# Designing a minibinder against arsenate reductase

A surface rich in arginine and lysine poses an awkward chemical problem. It offers salt bridges, but water competes for every charged group, and much of the available nonpolar area lies along flexible side chains. A 93-residue helical minibinder faced such a site on arsenate reductase from Pseudomonadota. Every structure and mutational effect described here was inferred by computation, not measured.

Target sequence: MIKIYGIPNCDTVKKARRWLEENQVAYEFIDFKKTPPDKALIEKWLADIPMEVLLNKRGTTWRKLDEAQKVSVENHDAAIALMVDQPSLIKRPIADIDGHYHAGFQIVDYESFFRK

Starting binder: SQRMFERLLKHIDRLVAQFEKRLQRELQKARDAGDEARAERTDDLITWVLSTFDDPLDEVFDAHEAGQPIEFLEQILDDYLPKIQARVEAVLN

Predicted complex (target, then binder):
């Protein structure tokens, strides 16, 4: 079972979904706004996705954080809590490929996962 | 330089704040008018703007880490910005 987590009107998420649909890959979409991830789910993602990849420190949501919040993510559990509170900090999309997780969208990566 | 990179990032922050402030005003106008469809489109547009700026930010960080000159980084923003502006105008009009 394939699941895609993200924000539905985000261009990168749309590109990933379009690629899956064009390539006949069935998937379920999970909207971060409607179904925010909890700590347990984020911990599952961290098994396959390093924190430095999962937590998006380049984006607009990160840049709006105050300095105390930015320093707090040095603590692993605090970083997870911040992502639970503000899912836009999470690198998107997240692909769940039969219990194996991947962050972001690159055509090369998806071709490797699905077109063998 | 690092100083010029930081100034570019702050410039992007101001652009994002500018779009967000404008769109929040438009969202409030739609809500005050009871126009649920316009409010939904405007709210989606806010989300779209905030998430879409993550793309040039990511590219600007990559280019800076690769040692590209500031003009290259500025061109990345210049390539994205008209598309974002055009989408905002199309949805609001």
């Amino acid at each position: 079972m394939i699941k895609i987590y993200g924000i539905p009107n985000c261009d990168t998420v749309k590109k990933a979904r379009r690629w899956l649909e064009e390539n006949q890959v069935a998937y379920e979409f999970i909207d971060f706004k409607k179904t925010p991830p909890d700590k347990a789910l984020i911990e599952k993602w961290l098994a396959d996705i390093p924190m430095e990849v999962l937590l998006n420190k380049r984006g607009t949501t990160w840049r709006k954080l105050d300095e105390a919040q930015k320093v707090s993510v040095e603590n692993h559990d605090a970083a997870i809590a911040l992502m639970v509170d503000q899912p836009s900090l999470i690198k998107r999309p997240i692909a769940d490929i039969d219990g194996h997780y991947h962050a972001g969208f690159q055509i090369v990566d998806y071709e490797s996962f699905f077109r063998k | 330089s690092q100083r010029m990179f930081e100034r570019l990032l702050k410039h992007i922050d101001r652009l994002v704040a500018q779009f967000e402030k404008r769109l929040q005003r438009e969202l409030q106008k739609a809500r005050d008018a009871g126009d649920e469809a316009r409010a939904e489109r405007t709210d989606d547009l806010i989300t779209w703007v905030l998430s879409t700026f993550d793309d040039p930010l990511d590219e600007v960080f990559d280019a800076h880490e690769a040692g590209q000159p500031i003009e290259f980084l500025e061109q990345i923003l210049d390539d994205y910005l008209p598309k974002i502006q055009a989408r905002v105008e199309a949805v609001l009009n």

The binder's first helix met target Thr60, Arg63 and Lys64. Its second ran past target Arg58, Gly59, Thr60 and Arg92 and reached Asn9, Thr12 and Lys33. Each design carried two binder mutations and was compared with its parent, the best design up to that point. Below, residues belong to the binder unless marked as the target's.

## L9E+R87G

When L9E+R87G was assessed, predicted binding was weaker than the parent's. Glu9 lay against target Arg63, as leucine had, and added a salt bridge, but Asp13 stopped resting on that arginine. Position 87 had no lasting target contact either way, though glycine may have destabilized the third helix.

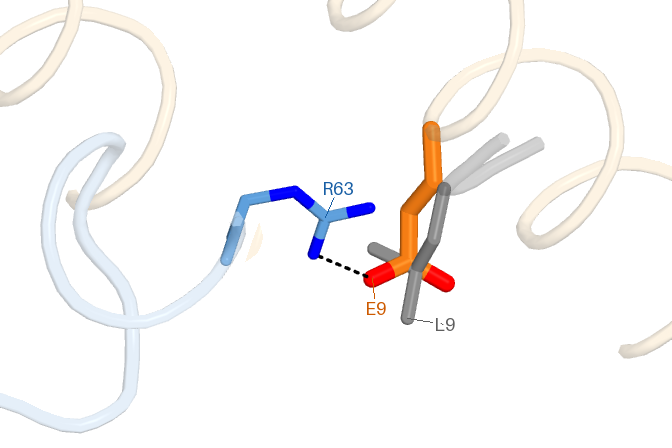
L9E beside target Arg63, with the old side chain gray, the new one orange and the target blue. Throughout, dashed lines are the polar contacts of just the one model drawn; the discussion ignores those that don't recur across predictions.

## L9P+D55T

With L9P+D55T included, the binder was expected to underperform its parent. Pro9 still touched target Arg63, and Thr55 kept the hydrogen bond to target Thr12 while also reaching its backbone and target Asp11. However, Asp54 and Leu57 drew away from target Gly59. Proline, lacking a backbone NH, may have distorted the first helix.

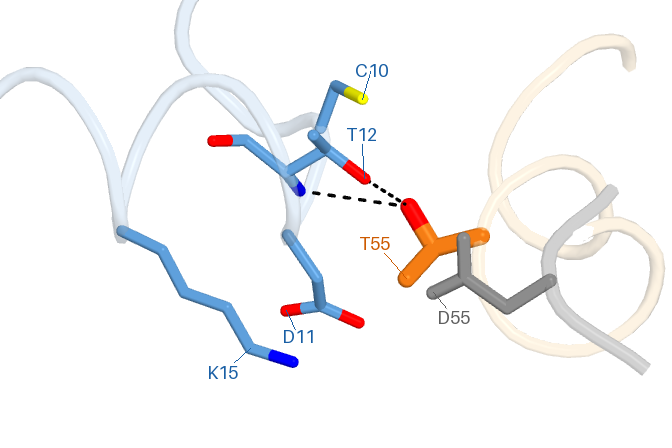
D55T with target Cys10, Asp11, Thr12 and Lys15.

## D54Q+D58A

For D54Q+D58A, predicted binding suffered badly. Asp54 had hydrogen-bonded to the backbone and side chain of target Thr60 and paired with target Arg92. Neutral Gln54 gave these up and bonded to target Asn56, while Ala58 lost the aspartate's hold on target Arg58. Removing both carboxylates from this basic patch was the likely cause.

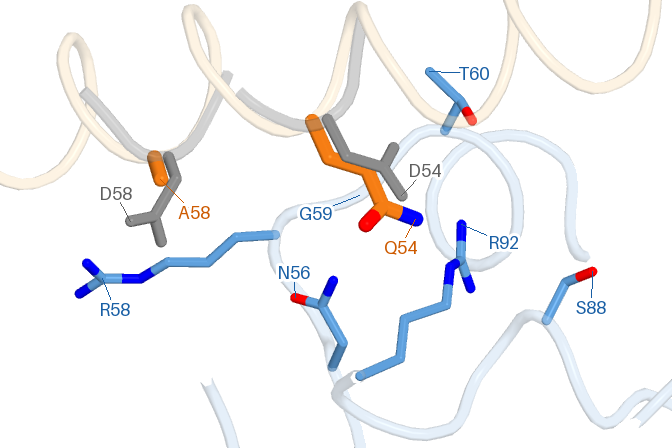
D54Q+D58A with target Asn56, Arg58, Gly59, Thr60 and Arg92.

## L9Y+L50D

The L9Y+L50D variant was predicted to bind far less strongly than the parent. Tyr9 stayed against target Arg63, and Asp50 added a salt bridge to target Lys64. Yet Leu57 lost contact with target Thr60 and Arg63, suggesting that the new charge pair could not offset looser packing.

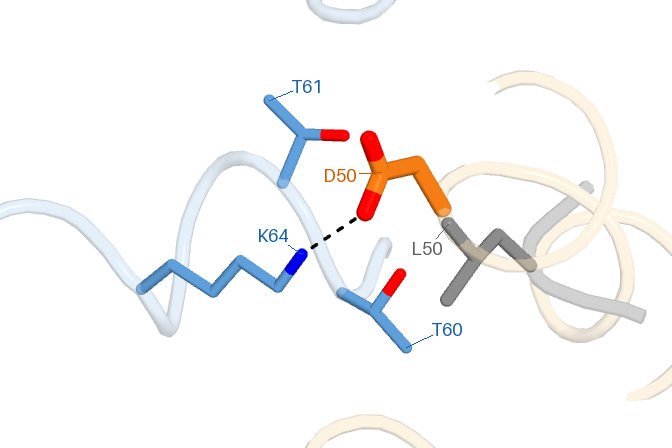
L50D with target Thr60, Thr61 and Lys64.

## L50Q+Y80L

Carrying L50Q+Y80L, the binder was computed to track its parent closely. Gln50 preserved the hydrogen bond to target Thr60, which came from the binder's backbone and so needed no particular side chain. Neither residue at position 80 engaged the target. The parent was retained.

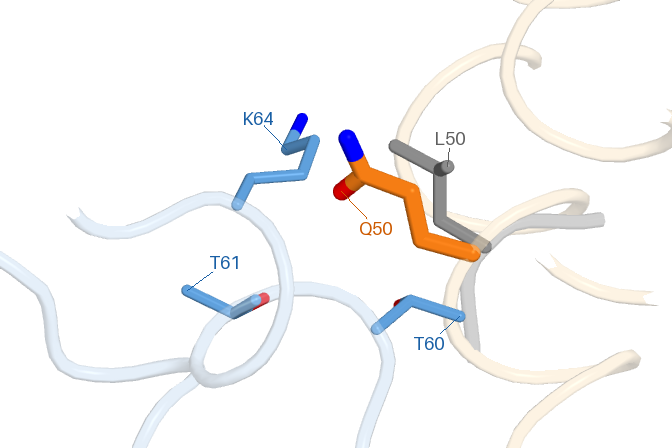
L50Q with target Thr60, Thr61 and Lys64.

## E20Y+F61N

With E20Y+F61N, modelled binding declined. Tyr20 lost the glutamate's salt bridge to target Lys64 and found no replacement. Asn61 still met target Arg58, but offered less surface than the phenylalanine ring, and the Asp58 backbone lost its bond to that arginine. Either mutation could have contributed.

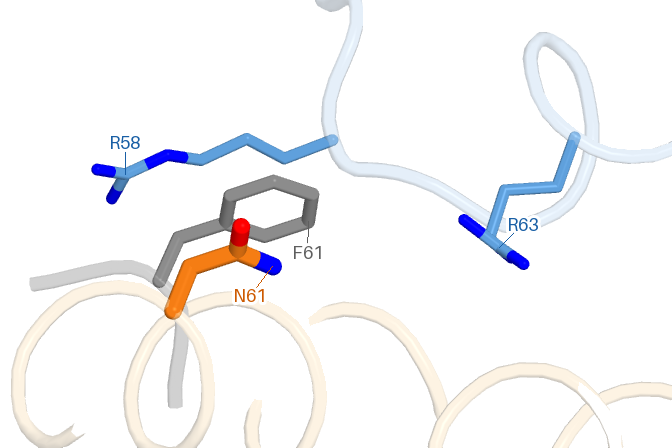
F61N with target Arg58 and Arg63.

## L50M+D55I

Assessment of L50M+D55I predicted stronger binding than the parent's. Met50 kept the backbone bond to target Thr60 and also settled against it. Ile55 surrendered the hydrogen bond to target Thr12 and only grazed target Asp11 and Thr12, but removing a negative charge near that aspartate may have relieved repulsion. This design became the parent.

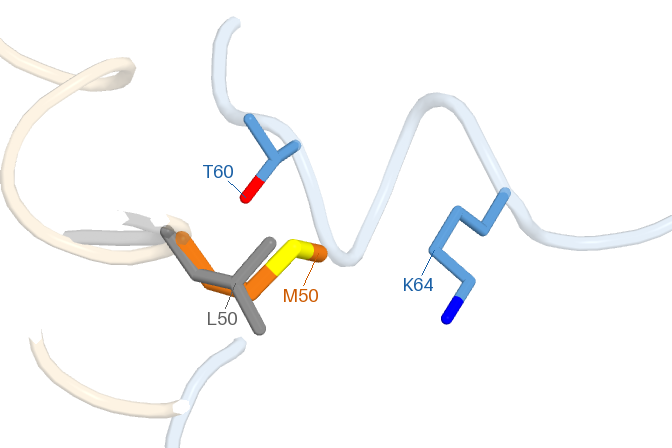
L50M with target Thr60 and Lys64.

## L9F+F53L

Given L9F+F53L, the binder was expected to fall far short of its new parent. Phe9 remained against target Arg63, and Leu53 met target Thr60 more closely than phenylalanine had. As in the Tyr9 design, Leu57 lost target Arg63, so an aromatic ring at position 9 may have disturbed the packing around that arginine.

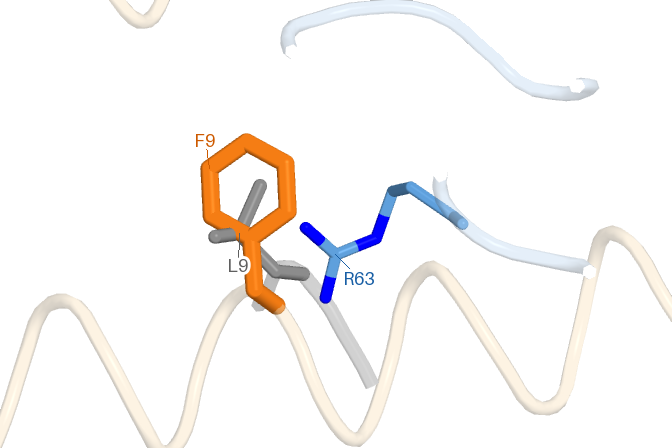
L9F beside target Arg63.

## M50L+Q68R

For M50L+Q68R, predicted binding deteriorated sharply. The binder moved on the target: the backbone bond at position 50 switched from target Thr60 to Thr61, Asp54 lost its bond to the backbone of target Thr60, and Trp48 left target Asn9. Loop position 68 stayed clear of the target, so the contacts did not reveal what triggered the movement.

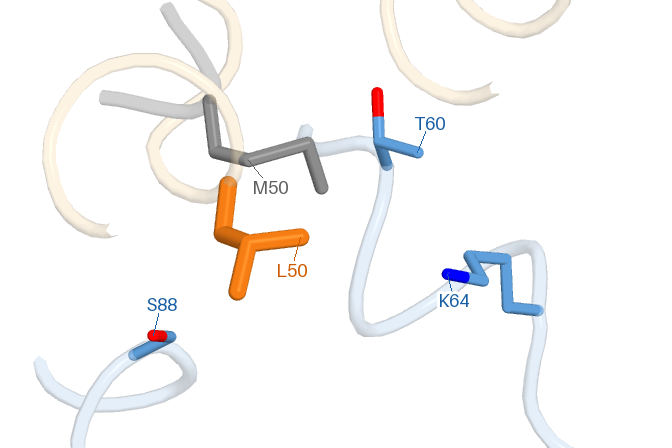
M50L with target Thr60, Lys64 and Ser88.

## D44S+S51Q

The D44S+S51Q variant was computed to bind much more weakly than the parent. Ser44 maintained the backbone hydrogen bond to target Asn9. Ser51 had only brushed target Asn9, Cys10 and Arg92, whereas Gln51 pressed against target Ile7, Cys10 and Arg92. Glutamine may have been too bulky there, although losing the charge of Asp44 could also have mattered.

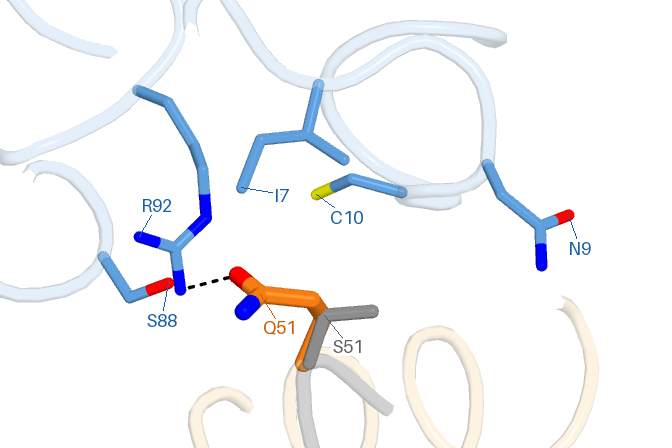
S51Q with target Ile7, Asn9, Cys10 and Arg92.

## M50L+P56I

With M50L+P56I present, the binder was predicted to outbind its parent. Leu50 made only glancing contact with target Thr60 and Lys64, less than methionine had, and position 56 made no lasting contact before or after. Elsewhere, Ser51 gained a hydrogen bond to the backbone of target Asn9, and Leu57 reached target Arg58.

Because M50L had also appeared in a much weaker design, P56I was the likelier source of the gain, perhaps because removing a proline let the second helix sit better. This design became the parent.

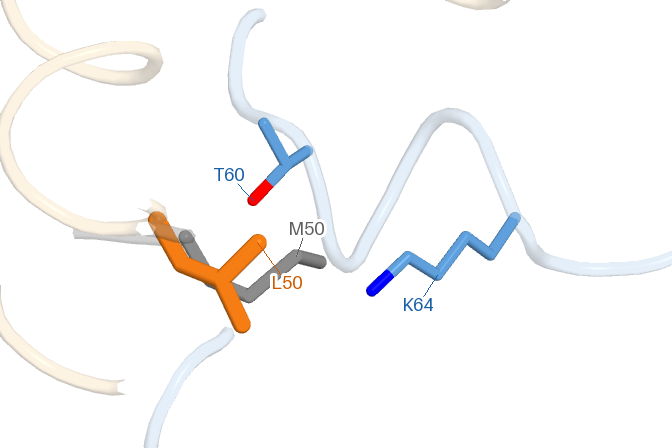
M50L with target Thr60 and Lys64.

## W48N+D54T

In the case of W48N+D54T, modelled binding fell steeply. Asn48 stayed beside target Asn9 and bonded to its backbone, but lost tryptophan's hydrogen bond to target Asp11. Thr54 preserved the bonds to target Thr60 but could not form the salt bridge with target Arg92. Both the large ring and the charge may have been needed.

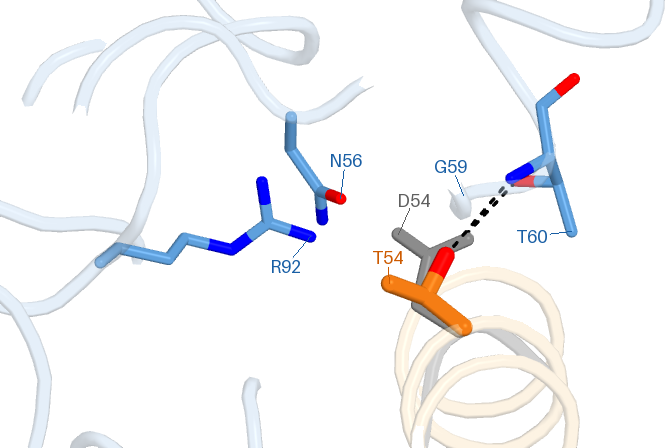
D54T with target Asn56, Gly59, Thr60 and Arg92.

## E20Q+E65D

When E20Q+E65D was evaluated, predicted binding about matched the parent's. Gln20 replaced the salt bridge to target Lys64 with a hydrogen bond, and the shorter Asp65 still paired with target Arg58. A polar partner apparently sufficed for the lysine. The parent was kept.

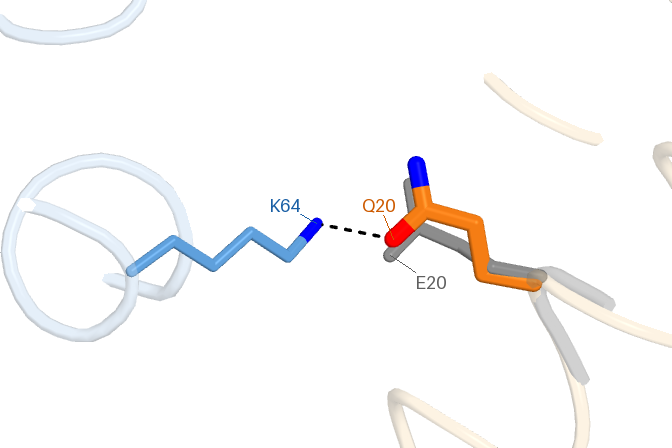
E20Q beside target Lys64.

## D13Y+W48Q

Bearing D13Y+W48Q, the binder was expected to trail its parent widely. Tyr13 gave up the salt bridge to target Arg63 and bonded to the backbone of target Arg58, while Leu9 lost target Arg63. Gln48 touched target Asn9 but no longer bonded to target Asp11. As in the Asn48 design, Ser51 lost its hydrogen bond, suggesting that tryptophan helped position this stretch.

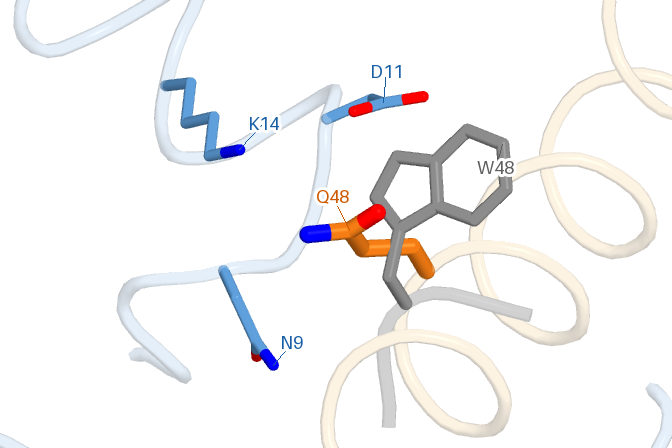
W48Q with target Asn9, Asp11 and Lys14.

## L50M+D58E

Under L50M+D58E, computed binding was essentially unaffected, and the parent stayed. Met50 again rested on target Thr60. The longer Glu58 formed salt bridges with target Arg58 and Lys91 but lost the backbone bond to the arginine. Methionine's lack of obvious benefit here hinted that D55I had driven the earlier L50M+D55I gain.

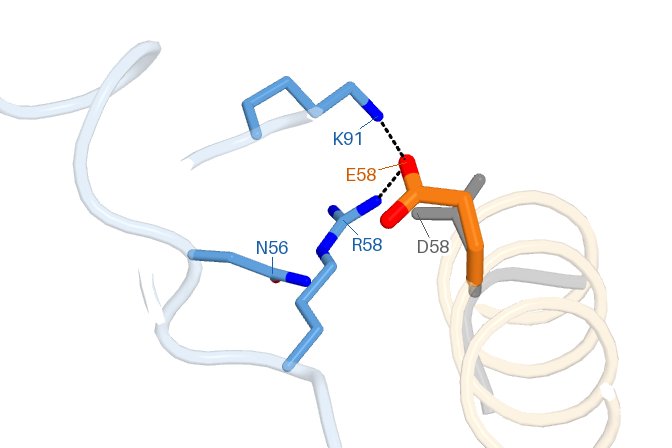
D58E with target Asn56, Arg58 and Lys91.

## L57H+D58N

The L57H+D58N variant was predicted to bind less strongly than the parent. His57 kept leucine's contacts with target Arg58, Gly59, Thr60 and Arg63, but brought a polar ring into that snug position. Asn58 reduced the salt bridge with target Arg58 to a hydrogen bond. Similar contacts with less suitable chemistry plausibly explained the decline.

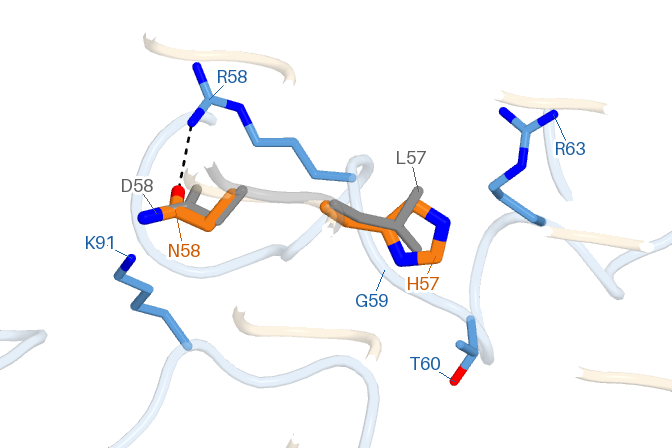
L57H+D58N with target Arg58, Gly59, Thr60 and Arg63.

## D58E+E65H

With D58E+E65H in place, the binder was expected to stay level with its parent, which was retained. Glu58 again bridged target Arg58 and Lys91, while His65 exchanged a salt bridge to target Arg58 for a hydrogen bond. With Glu58 and Asp62 serving that arginine, the charge at position 65 seemed dispensable.

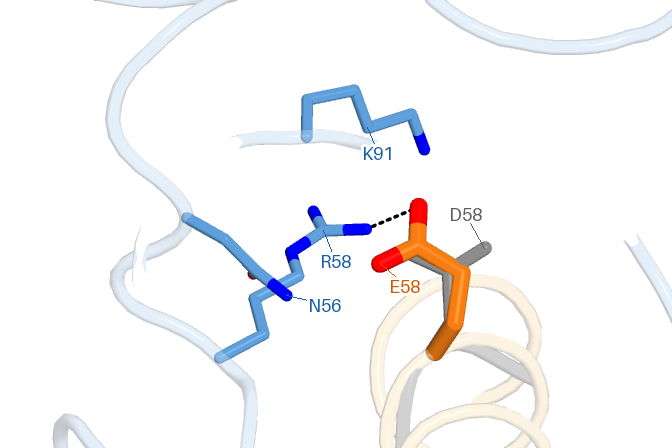
D58E with target Asn56, Arg58 and Lys91.

## L45Y+L57Q

As for L45Y+L57Q, predicted binding weakened. Tyr45, like leucine, only skimmed target Asn9. Gln57 replaced nonpolar contacts with hydrogen bonds to target Thr60 and Arg63, and Asp54 lost its own bonds to that threonine. A polar residue at position 57 may have disrupted its neighbor's network.

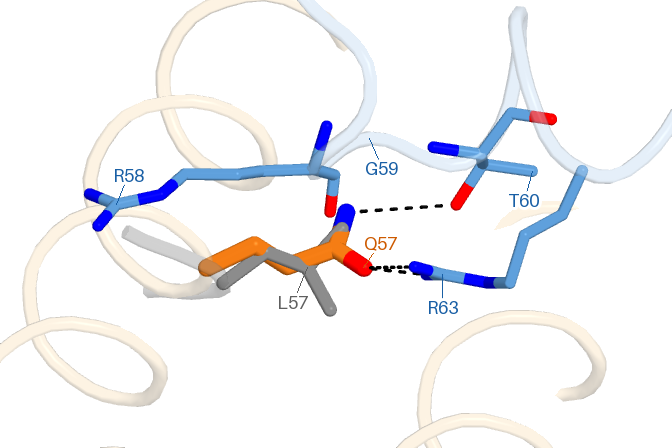
L57Q with target Arg58, Gly59, Thr60 and Arg63.

## The final design

The best design came from M50L+P56I, and was predicted to bind far better than the start, with a confidently modelled interface. Since position 50 had returned to leucine, its net mutations were D55I+P56I, neither of which made substantial target contact.

Final binder: SQRMFERLLKHIDRLVAQFEKRLQRELQKARDAGDEARAERTDDLITWVLSTFDIILDEVFDAHEAGQPIEFLEQILDDYLPKIQARVEAVLN

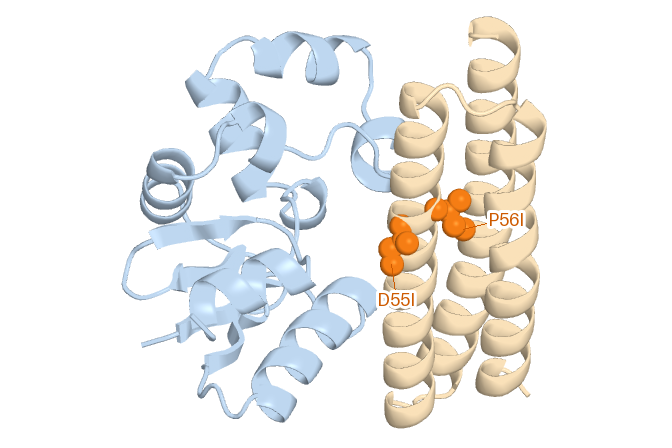
The final complex, with the target pale blue, the binder pale orange and the side chains that differ from the start as orange spheres.

## What this target wants from a binder

Because mutations came in pairs, preferences at single positions remained inferences. The predictions favored acidic residues at the center of the interface: Asp54 for target Thr60 and Arg92, aspartate or glutamate at position 58 for target Arg58, and Asp13 for target Arg63. They also favored nonpolar packing, with Leu57 across target Arg58, Gly59, Thr60 and Arg63, Leu9 beside target Arg63, and Phe61 against target Arg58. Near target Asn9, Cys10 and Asp11, the preferred pairing was a large Trp48 and a small Ser51.

Positions 20 and 65 tolerated some neutral hydrogen-bonding residues, and position 50 accepted leucine, methionine or glutamine. The predictions argued against proline in the contacting helices, aspartate at position 55, aromatic rings at 9, bulk at 51, polar residues at 57 and loss of charge at 54 or 58. Overall, they favored keeping the central packing and charge pairs intact over adding new contacts at their expense.